Side-chain replacements in a minibinder against a DUF1493 family protein

The target was a DUF1493 family protein from Sphingobacteriaceae.

Target sequence: MVQIMDTRLIDLLQEYNSTDKALDENVRLYHDLNIYGDDAIELLNCFEEQFKVDLSRFCFTDYFPSEGDWILPSLFRFLTGKKPKEYKQLTLSDLNKAINISYLE

Starting binder sequence: DEEEERAAFAILFTAFLNDPDKARFTRFVLEQRAMAVEERDDLKRLLAKLQGEPGSSVTKKRIERVKKKIAIEKRRIAFLDRLLAAIKAAQ

Folding the sequences together gives this model.
């Protein structure tokens, strides 16, 4: 099945893509494209404004680590017995659906 | 920021000294360093590719973001190297 992808959305994501990976409907913003921290905040702000998508109920910290997580949060959790934090997946298809329904949760 | 690094280092080195399985601790630190090196090298390859492309506003923004992430990985590697050096000196 051919999914219609908004070319403006593809262009926006490519600005933030920190990898050589191609953009397809299943690509994950953090897990595949290495988008996180301030970049993810900026991207979602642009997405909200450009596509008129309501993000008021979107929980950012469930999907993206912060820029300050460089002090080895996985190492710290390993040493203290806490399990690694796992982030929810957010895909290009999820964003495209959000454009169609005008909100993202 | 330098203060946060010193605090993190002290916590991690103290945890090493108190860990009954110091070899496991050291292997985990080495694994984290290897991951940071691989990510830094991947980002350097992407940077070289982007710098060889015709200039565009998208490409320029990507270049700046990749440079920032390379710096983050370099700081991680430097931190882990200091921790590994302290581990070696304690043995």
């Amino acid at each position: 099945m051919v999914q219609i992808m908004d070319t403006r959305l593809i262009d926006l994501l490519q600005e933030y893509n920190s990898t050589d990976k191609a953009l397809d409907e299943n690509v994950r913003l953090y897990h595949d494209l290495n988008i996180y921290g301030d970049d993810a905040i900026e991207l979602l702000n642009c997405f909200e404004e450009q596509f008129k998508v309501d993000l008021s109920r979107f929980c950012f910290t469930d999907y993206f680590p912060s820029e300050g997580d460089w002090i080895l949060p996985s190492l710290f959790r390993f040493l203290t017995g806490k399990k690694p934090k796992e982030y929810k997946q957010l895909t290009l298809s999820d964003l495209n659906k959000a454009i169609n329904i005008s909100y993202l949760e | 920021d330098e203060e946060e690094e010193r605090a993190a280092f002290a916590i991690l080195f103290t945890a090493f000294l108190n860990d009954p399985d110091k070899a496991r601790f050291t292997r985990f630190v080495l694994e984290q360093r290897a991951m940071a090196v691989e990510e830094r090298d991947d980002l350097k390859r992407l940077l070289a590719k982007l710098q060889g492309e015709p200039g565009s506003s998208v490409t320029k923004k990507r270049i700046e973001r990749v440079k920032k992430k390379i710096a983050i990985e370099k700081r991680r590697i430097a931190f882990l190297d200091r921790l590994l050096a302290a581990i070696k000196a304690a043995q």

All structures and effects on binding were computed predictions, not measurements.

Trial 1. L46Q/R62D ranked far worse than the starting design, which served as the first template. Binder Leu46 had rested against target Ser18 and Thr19, while binder Arg62 had hydrogen-bonded to the target backbone at Gln14, Asn17 and Thr19. The variant could not be placed reliably. An aspartate side chain cannot donate such bonds and may have repelled target Glu15, but neither replacement was tested alone.

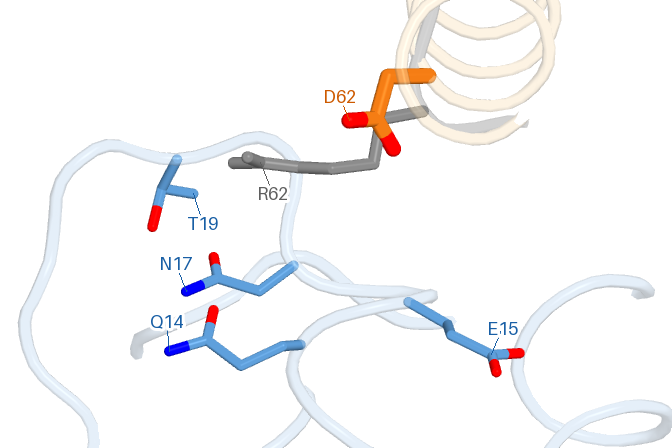
R62D, with the old side chain in gray, the new one in orange, and target Gln14, Glu15, Asn17 and Thr19 in blue. Here and below, any dashes link polar atoms that lie close in one sampled model; only those that persist from model to model count as bonds in the text.

Trial 2. K69E was predicted to be damaging. Binder Lys69 had touched target Tyr36 and hydrogen-bonded to target Ser18 and the Asn34 backbone. Glutamate bonded only to Asn34, suggesting that this site suited a long, positively charged hydrogen-bond donor.

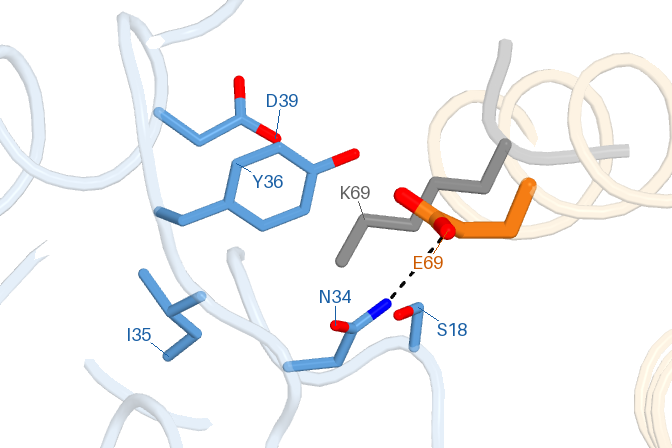
K69E with target Ser18, Asn34, Tyr36 and Asp39.

Trial 3. L12F/R65K was predicted to be tolerated, and the template was kept. Binder Phe12 reached target Ile71 and Leu72 as well as Leu75. Binder Lys65 preserved the salt bridges to target Asp39 and Glu42 but lacked arginine's hydrogen bonds to Tyr16 and the Glu15 backbone. These effects may have been small or may have cancelled.

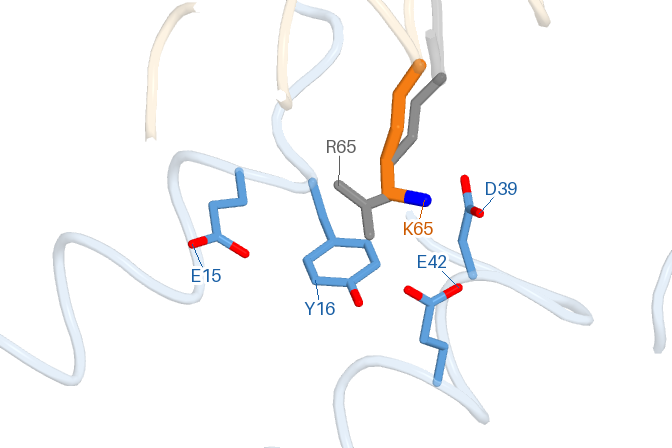
R65K with target Glu15, Tyr16, Asp39 and Glu42.

Trial 4. N18M/K68R ranked better and became the template. Binder residue 18 had no steady target contact before or after, and binder Arg68 formed a salt bridge with target Asp39, as lysine had. The contacts did not explain the gain.

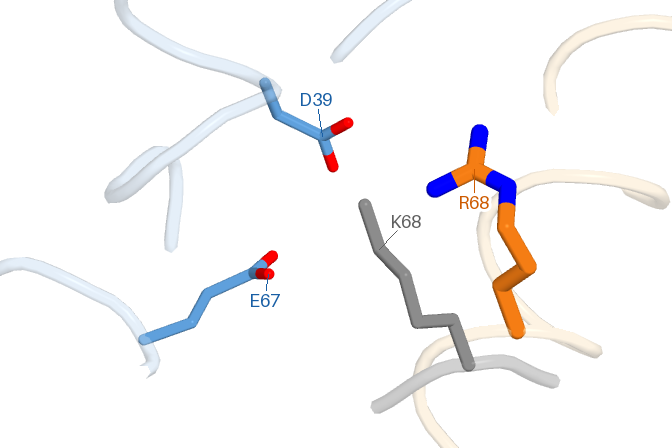
K68R with target Asp39 and Glu67.

Trial 5. With F28M/R76E, the design ranked worse. Binder Phe28 had covered target Ile71, Ser74, Leu75 and Phe78, whereas methionine met Phe78 and Leu79 in a shifted pose. Binder Glu76 lacked arginine's hydrogen bond to the target Glu67 backbone and only grazed Trp70. Either replacement could have loosened the fit around this largely hydrophobic patch.

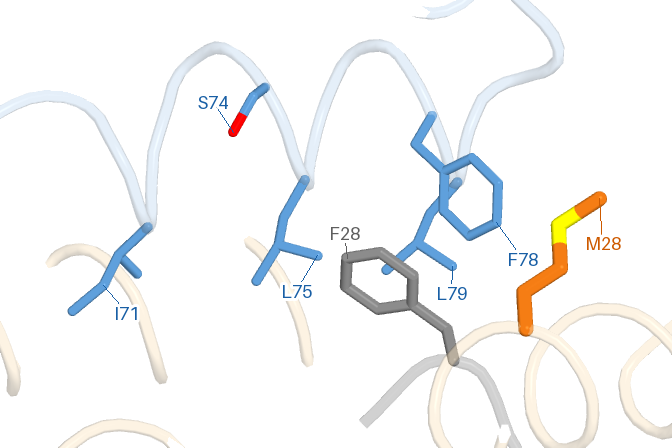
F28M with target Ile71, Ser74, Leu75, Phe78 and Leu79.

Trial 6. F28Q/I72N was predicted to be severely damaging. The binder shifted, and its Gln28 retained only target Phe78. Binder Asn72 exchanged packing on target Glu67 for hydrogen bonds to Tyr36 and Glu67. Together with trial 5, this suggested a need for the broad ring at binder position 28, although neither trial isolated it.

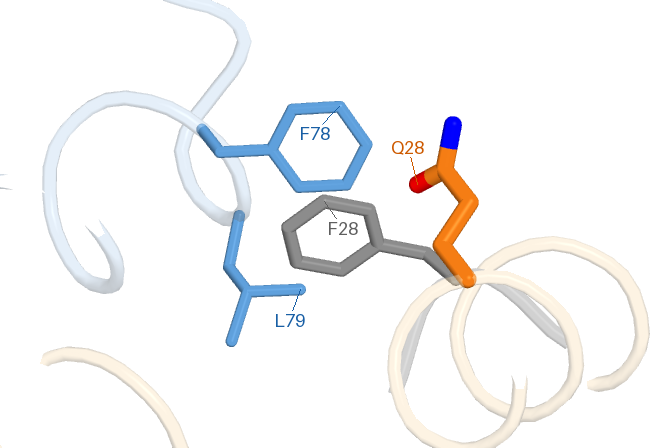
F28Q with target Phe78 and Leu79, the old binder superimposed on the new pose.

Trial 7. I11T/R76W ranked worse. Binder residue 11 moved from target Leu72 to target Phe76. Binder Trp76 spread over target Trp70, Ile71, Leu72 and Leu75 but made no bond to the Glu67 backbone, and binder Leu12, Ala15 and Arg24 lost contacts. The added bulk may have displaced existing packing.

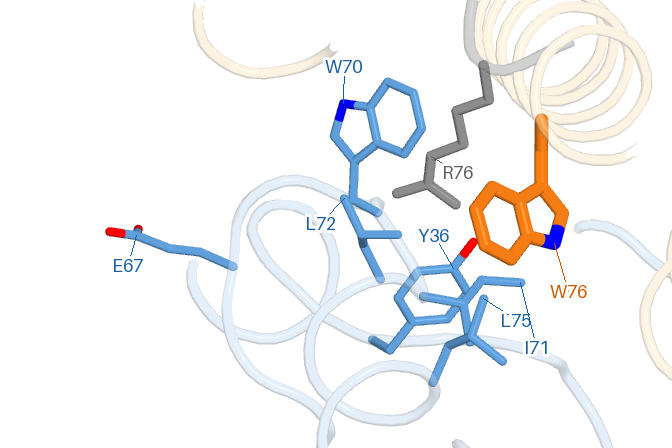
R76W with target Glu67, Trp70, Ile71, Leu72 and Leu75.

Trial 8. E39R/L43F left the ranking about unchanged and was not retained. Binder residue 39 lost its hydrogen bond to target Asn34, and binder Phe43, like leucine, only brushed the target near Ser18. Both positions appeared peripheral.

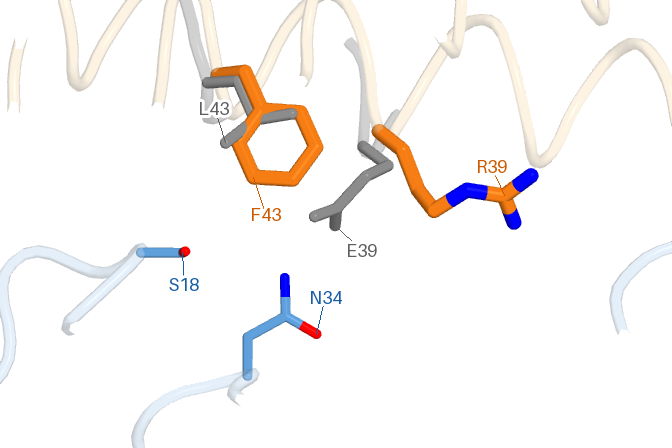
E39R/L43F with target Ser18 and Asn34.

Trial 9. The single replacement Q32Y was predicted to be damaging. Binder Gln32 had lain against target Ile71, whereas tyrosine lay against Leu75. Binder Leu12, Ala15 and Arg24 lost their respective contacts with target Ile71, Leu75 and Phe78, so the new side chain probably disturbed the surrounding fit.

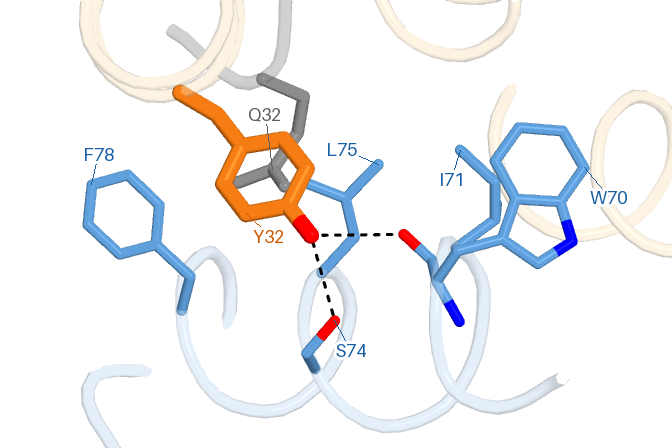
Q32Y with target Trp70, Ile71, Ser74, Leu75 and Phe78.

Trial 10. A8Q/R24L ranked about level with the template and was set aside. Binder residue 8 still touched target Leu72, and binder residue 24 still touched target Phe78. The latter contact apparently depended on the hydrocarbon part of the side chain rather than on a charge.

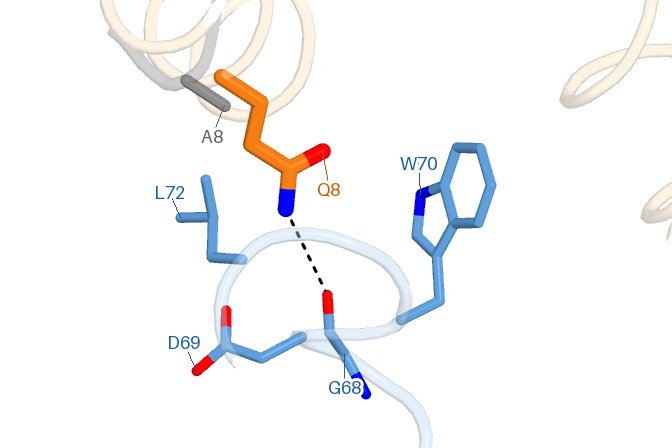
A8Q with target Gly68, Asp69, Trp70 and Leu72.

Trial 11. K69T ranked far worse. Threonine scarcely reached target Ser18, and lysine's hydrogen bonds to Ser18 and the Asn34 backbone disappeared. Binder Ile11, Leu12 and Ala15 also lost contacts. Because a short neutral residue was damaging too, charge repulsion alone seemed insufficient to explain the sensitivity of this position, and reach probably mattered.

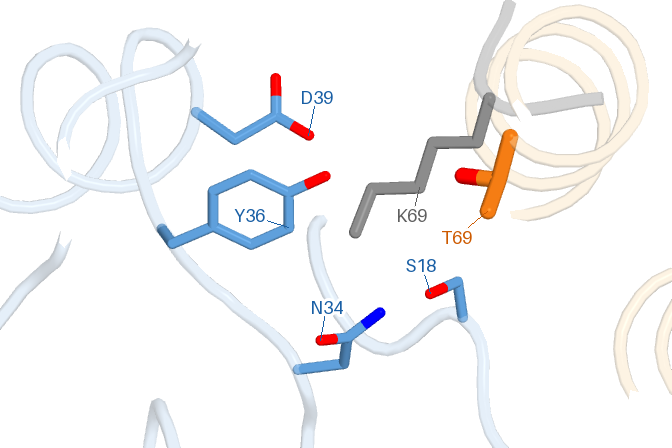
K69T with target Ser18, Asn34, Tyr36 and Asp39.

Trial 12. F25Y/L43K was predicted to be tolerated but was not adopted. Binder Tyr25 kept an aromatic ring against target Leu75. Binder Lys43 gained a hydrogen bond to the target Ser18 backbone, and binder Lys69 a salt bridge with target Asp39. These polar contacts brought no evident benefit, perhaps because they replaced interactions with water.

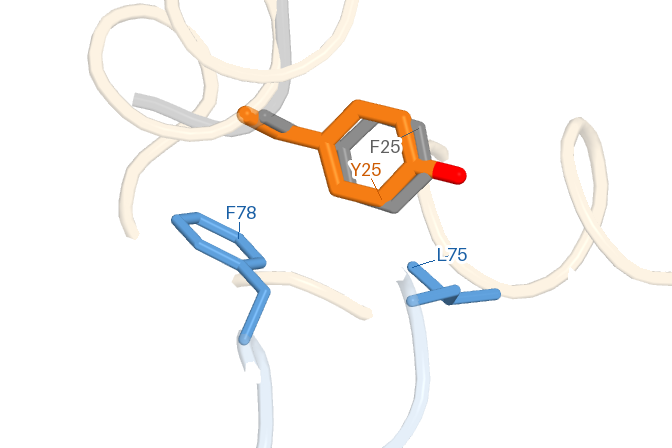
F25Y with target Leu75 and Phe78.

Trial 13. D1S/R65L was predicted to be advantageous and was carried forward. Binder Leu65 packed against target Tyr16 and Ser18, giving up arginine's hydrogen bonds and its salt bridges to target Asp39 and Glu42. Binder Val58 and Val66 gained contacts with target Asp11 and Ser18, respectively. Since binder residue 1 had no steady target contact, closer nonpolar packing around Leu65 was the likelier cause, though it was not tested separately.

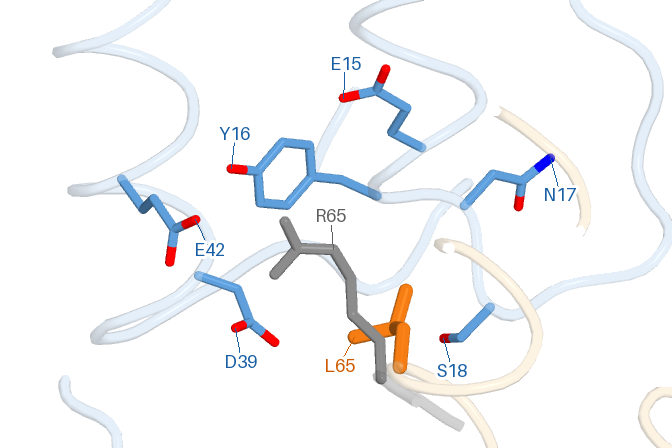
R65L with target Tyr16, Ser18, Asp39 and Glu42.

Trial 14. F79W made little difference to the ranking, so the template stood. Binder Trp79 kept the contact with target Trp70 and added Ile71. The smaller phenylalanine ring appeared sufficient.

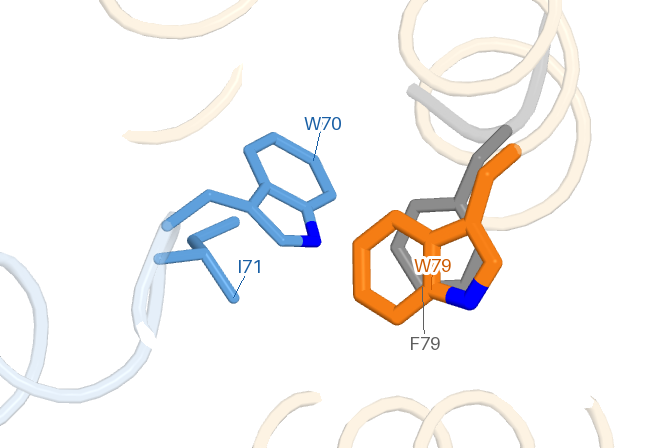
F79W with target Trp70 and Ile71.

Trial 15. E39F was predicted to be tolerated and was not carried forward. Both side chains only skimmed target Asn34, consistent with a peripheral role for binder position 39. Binder Lys69 lost its hydrogen bond to target Ser18, suggesting that this bond alone was dispensable.

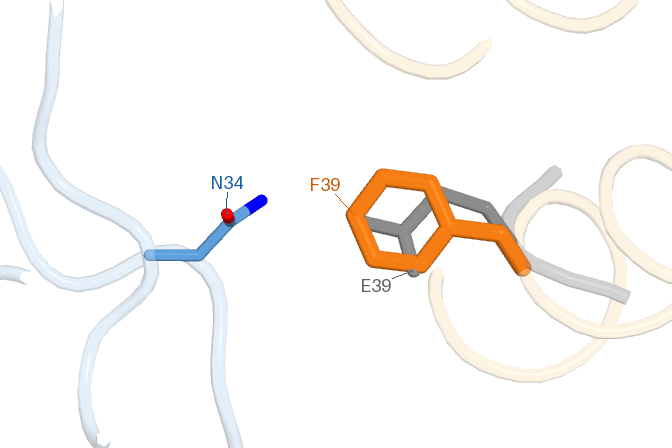
E39F with target Asn34.

Trial 16. The L12R/R62K variant ranked far worse. The pose changed, with binder residue 12 leaving target Ile71 and Leu75 for target Phe76, Leu79 and Thr80. Binder Lys62 kept hydrogen bonds to the target backbone at Gln14 and Asn17, but lost the bond to Thr19 and the packing on Gln14 and Glu15. A charge in the hydrophobic patch, the loss of arginine's branched donor group, or both could have been responsible.

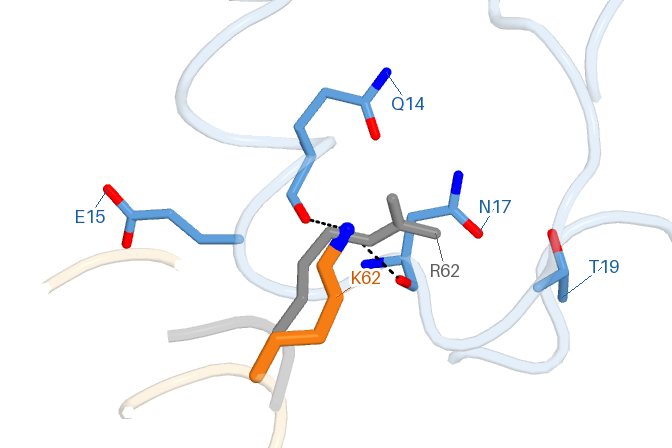
R62K with target Gln14, Glu15, Asn17 and Thr19.

Trial 17. Q32N/R68H was predicted to be damaging. Binder Asn32 exchanged target Ile71 for Leu72 and a hydrogen bond to Ser74, while binder Ala8, Ile11 and Leu12 lost contacts. Binder His68, shorter than arginine and mostly uncharged, formed no salt bridge with target Asp39. The two contributions could not be separated.

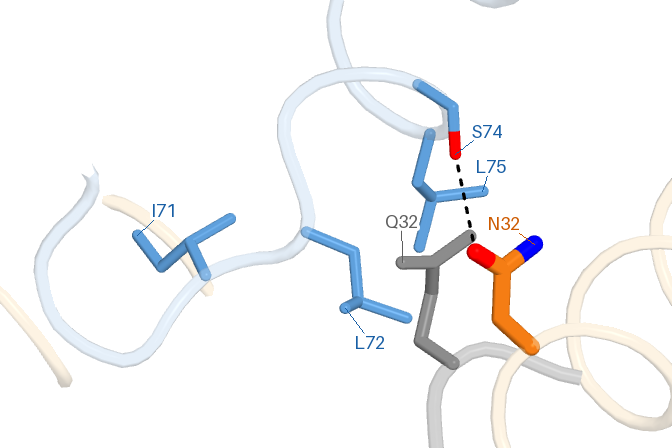
Q32N with target Ile71, Leu72, Ser74 and Leu75.

Trial 18. A36H ranked better and entered the template. Binder Ala36 had made no steady target contact, whereas histidine reached target Trp70, and binder Phe25 gained target Phe78. Packing between the histidine and tryptophan rings plausibly outweighed two losses: binder Phe28 left target Ile71, and binder Arg62 released the target Gln14 backbone.

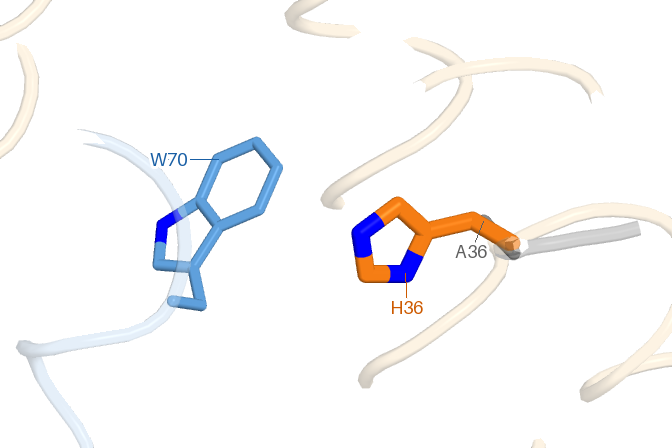
A36H with target Trp70.

Trial 19. K69R ranked about the same, and lysine was retained. Binder Arg69 preserved the hydrogen bonds to target Ser18 and the Asn34 backbone, adding contact with Tyr36 and a salt bridge with Asp39. Unlike glutamate and threonine, it apparently supplied the length and donor groups that this site favored.

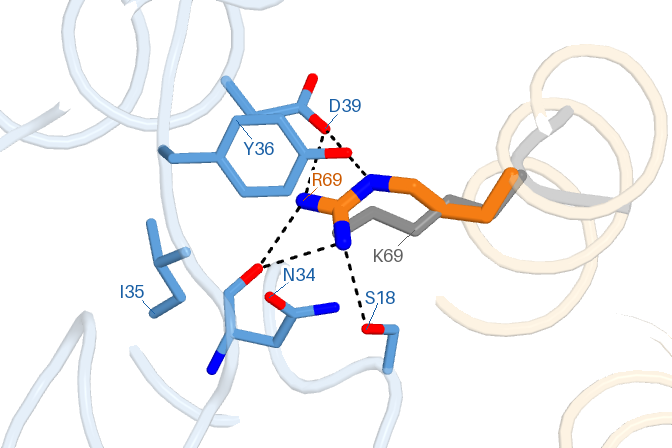
K69R with target Ser18, Asn34, Tyr36 and Asp39.

The best design was the template from trial 18, carrying D1S/N18M/A36H/R65L/K68R. It ranked far better than the start, and its interface was predicted with confidence.

Final binder sequence: SEEEERAAFAILFTAFLMDPDKARFTRFVLEQRAMHVEERDDLKRLLAKLQGEPGSSVTKKRIELVKRKIAIEKRRIAFLDRLLAAIKAAQ

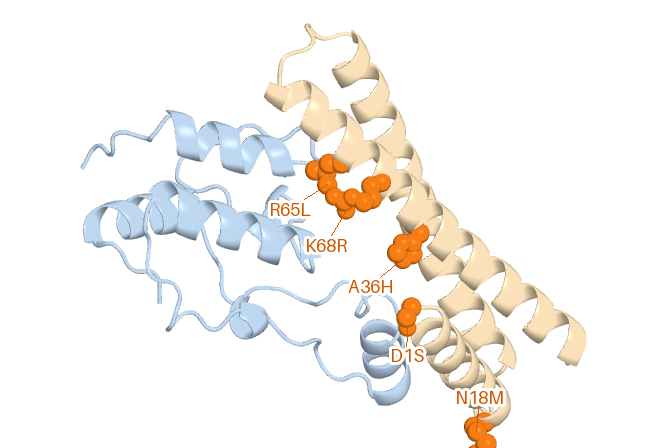
The final complex, with the target in pale blue, the binder in pale orange and side chains that differ from the start as orange spheres.

Overall, the predictions favored a binder that matched two kinds of target surface. On the hydrophobic patch of target Trp70, Ile71, Leu72, Leu75 and Phe78, they favored nonpolar binder residues at positions 11 and 12, aromatic rings at 25 and 28, and glutamine at 32. Binder His36, Arg76, Phe79 and Leu80 gathered around target Trp70. On the more polar surface, they favored long, positively charged side chains: binder Arg62 for the target backbone at Asn17 and Thr19, binder Arg68 for target Asp39, and lysine or arginine at binder position 69 for target Ser18 and Asn34. Binder Leu46 and Leu65 supplied nonpolar packing around target Ser18.

The predictions disfavored glutamate or threonine at binder position 69 and tyrosine at 32. Paired replacements argued, less directly, against a charge at binder position 12, histidine at 68, or removing Phe28, Arg62 or Arg76. Binder positions 8, 24, 39 and 43 accepted quite different side chains, and extra contacts alone did not reliably improve predicted binding.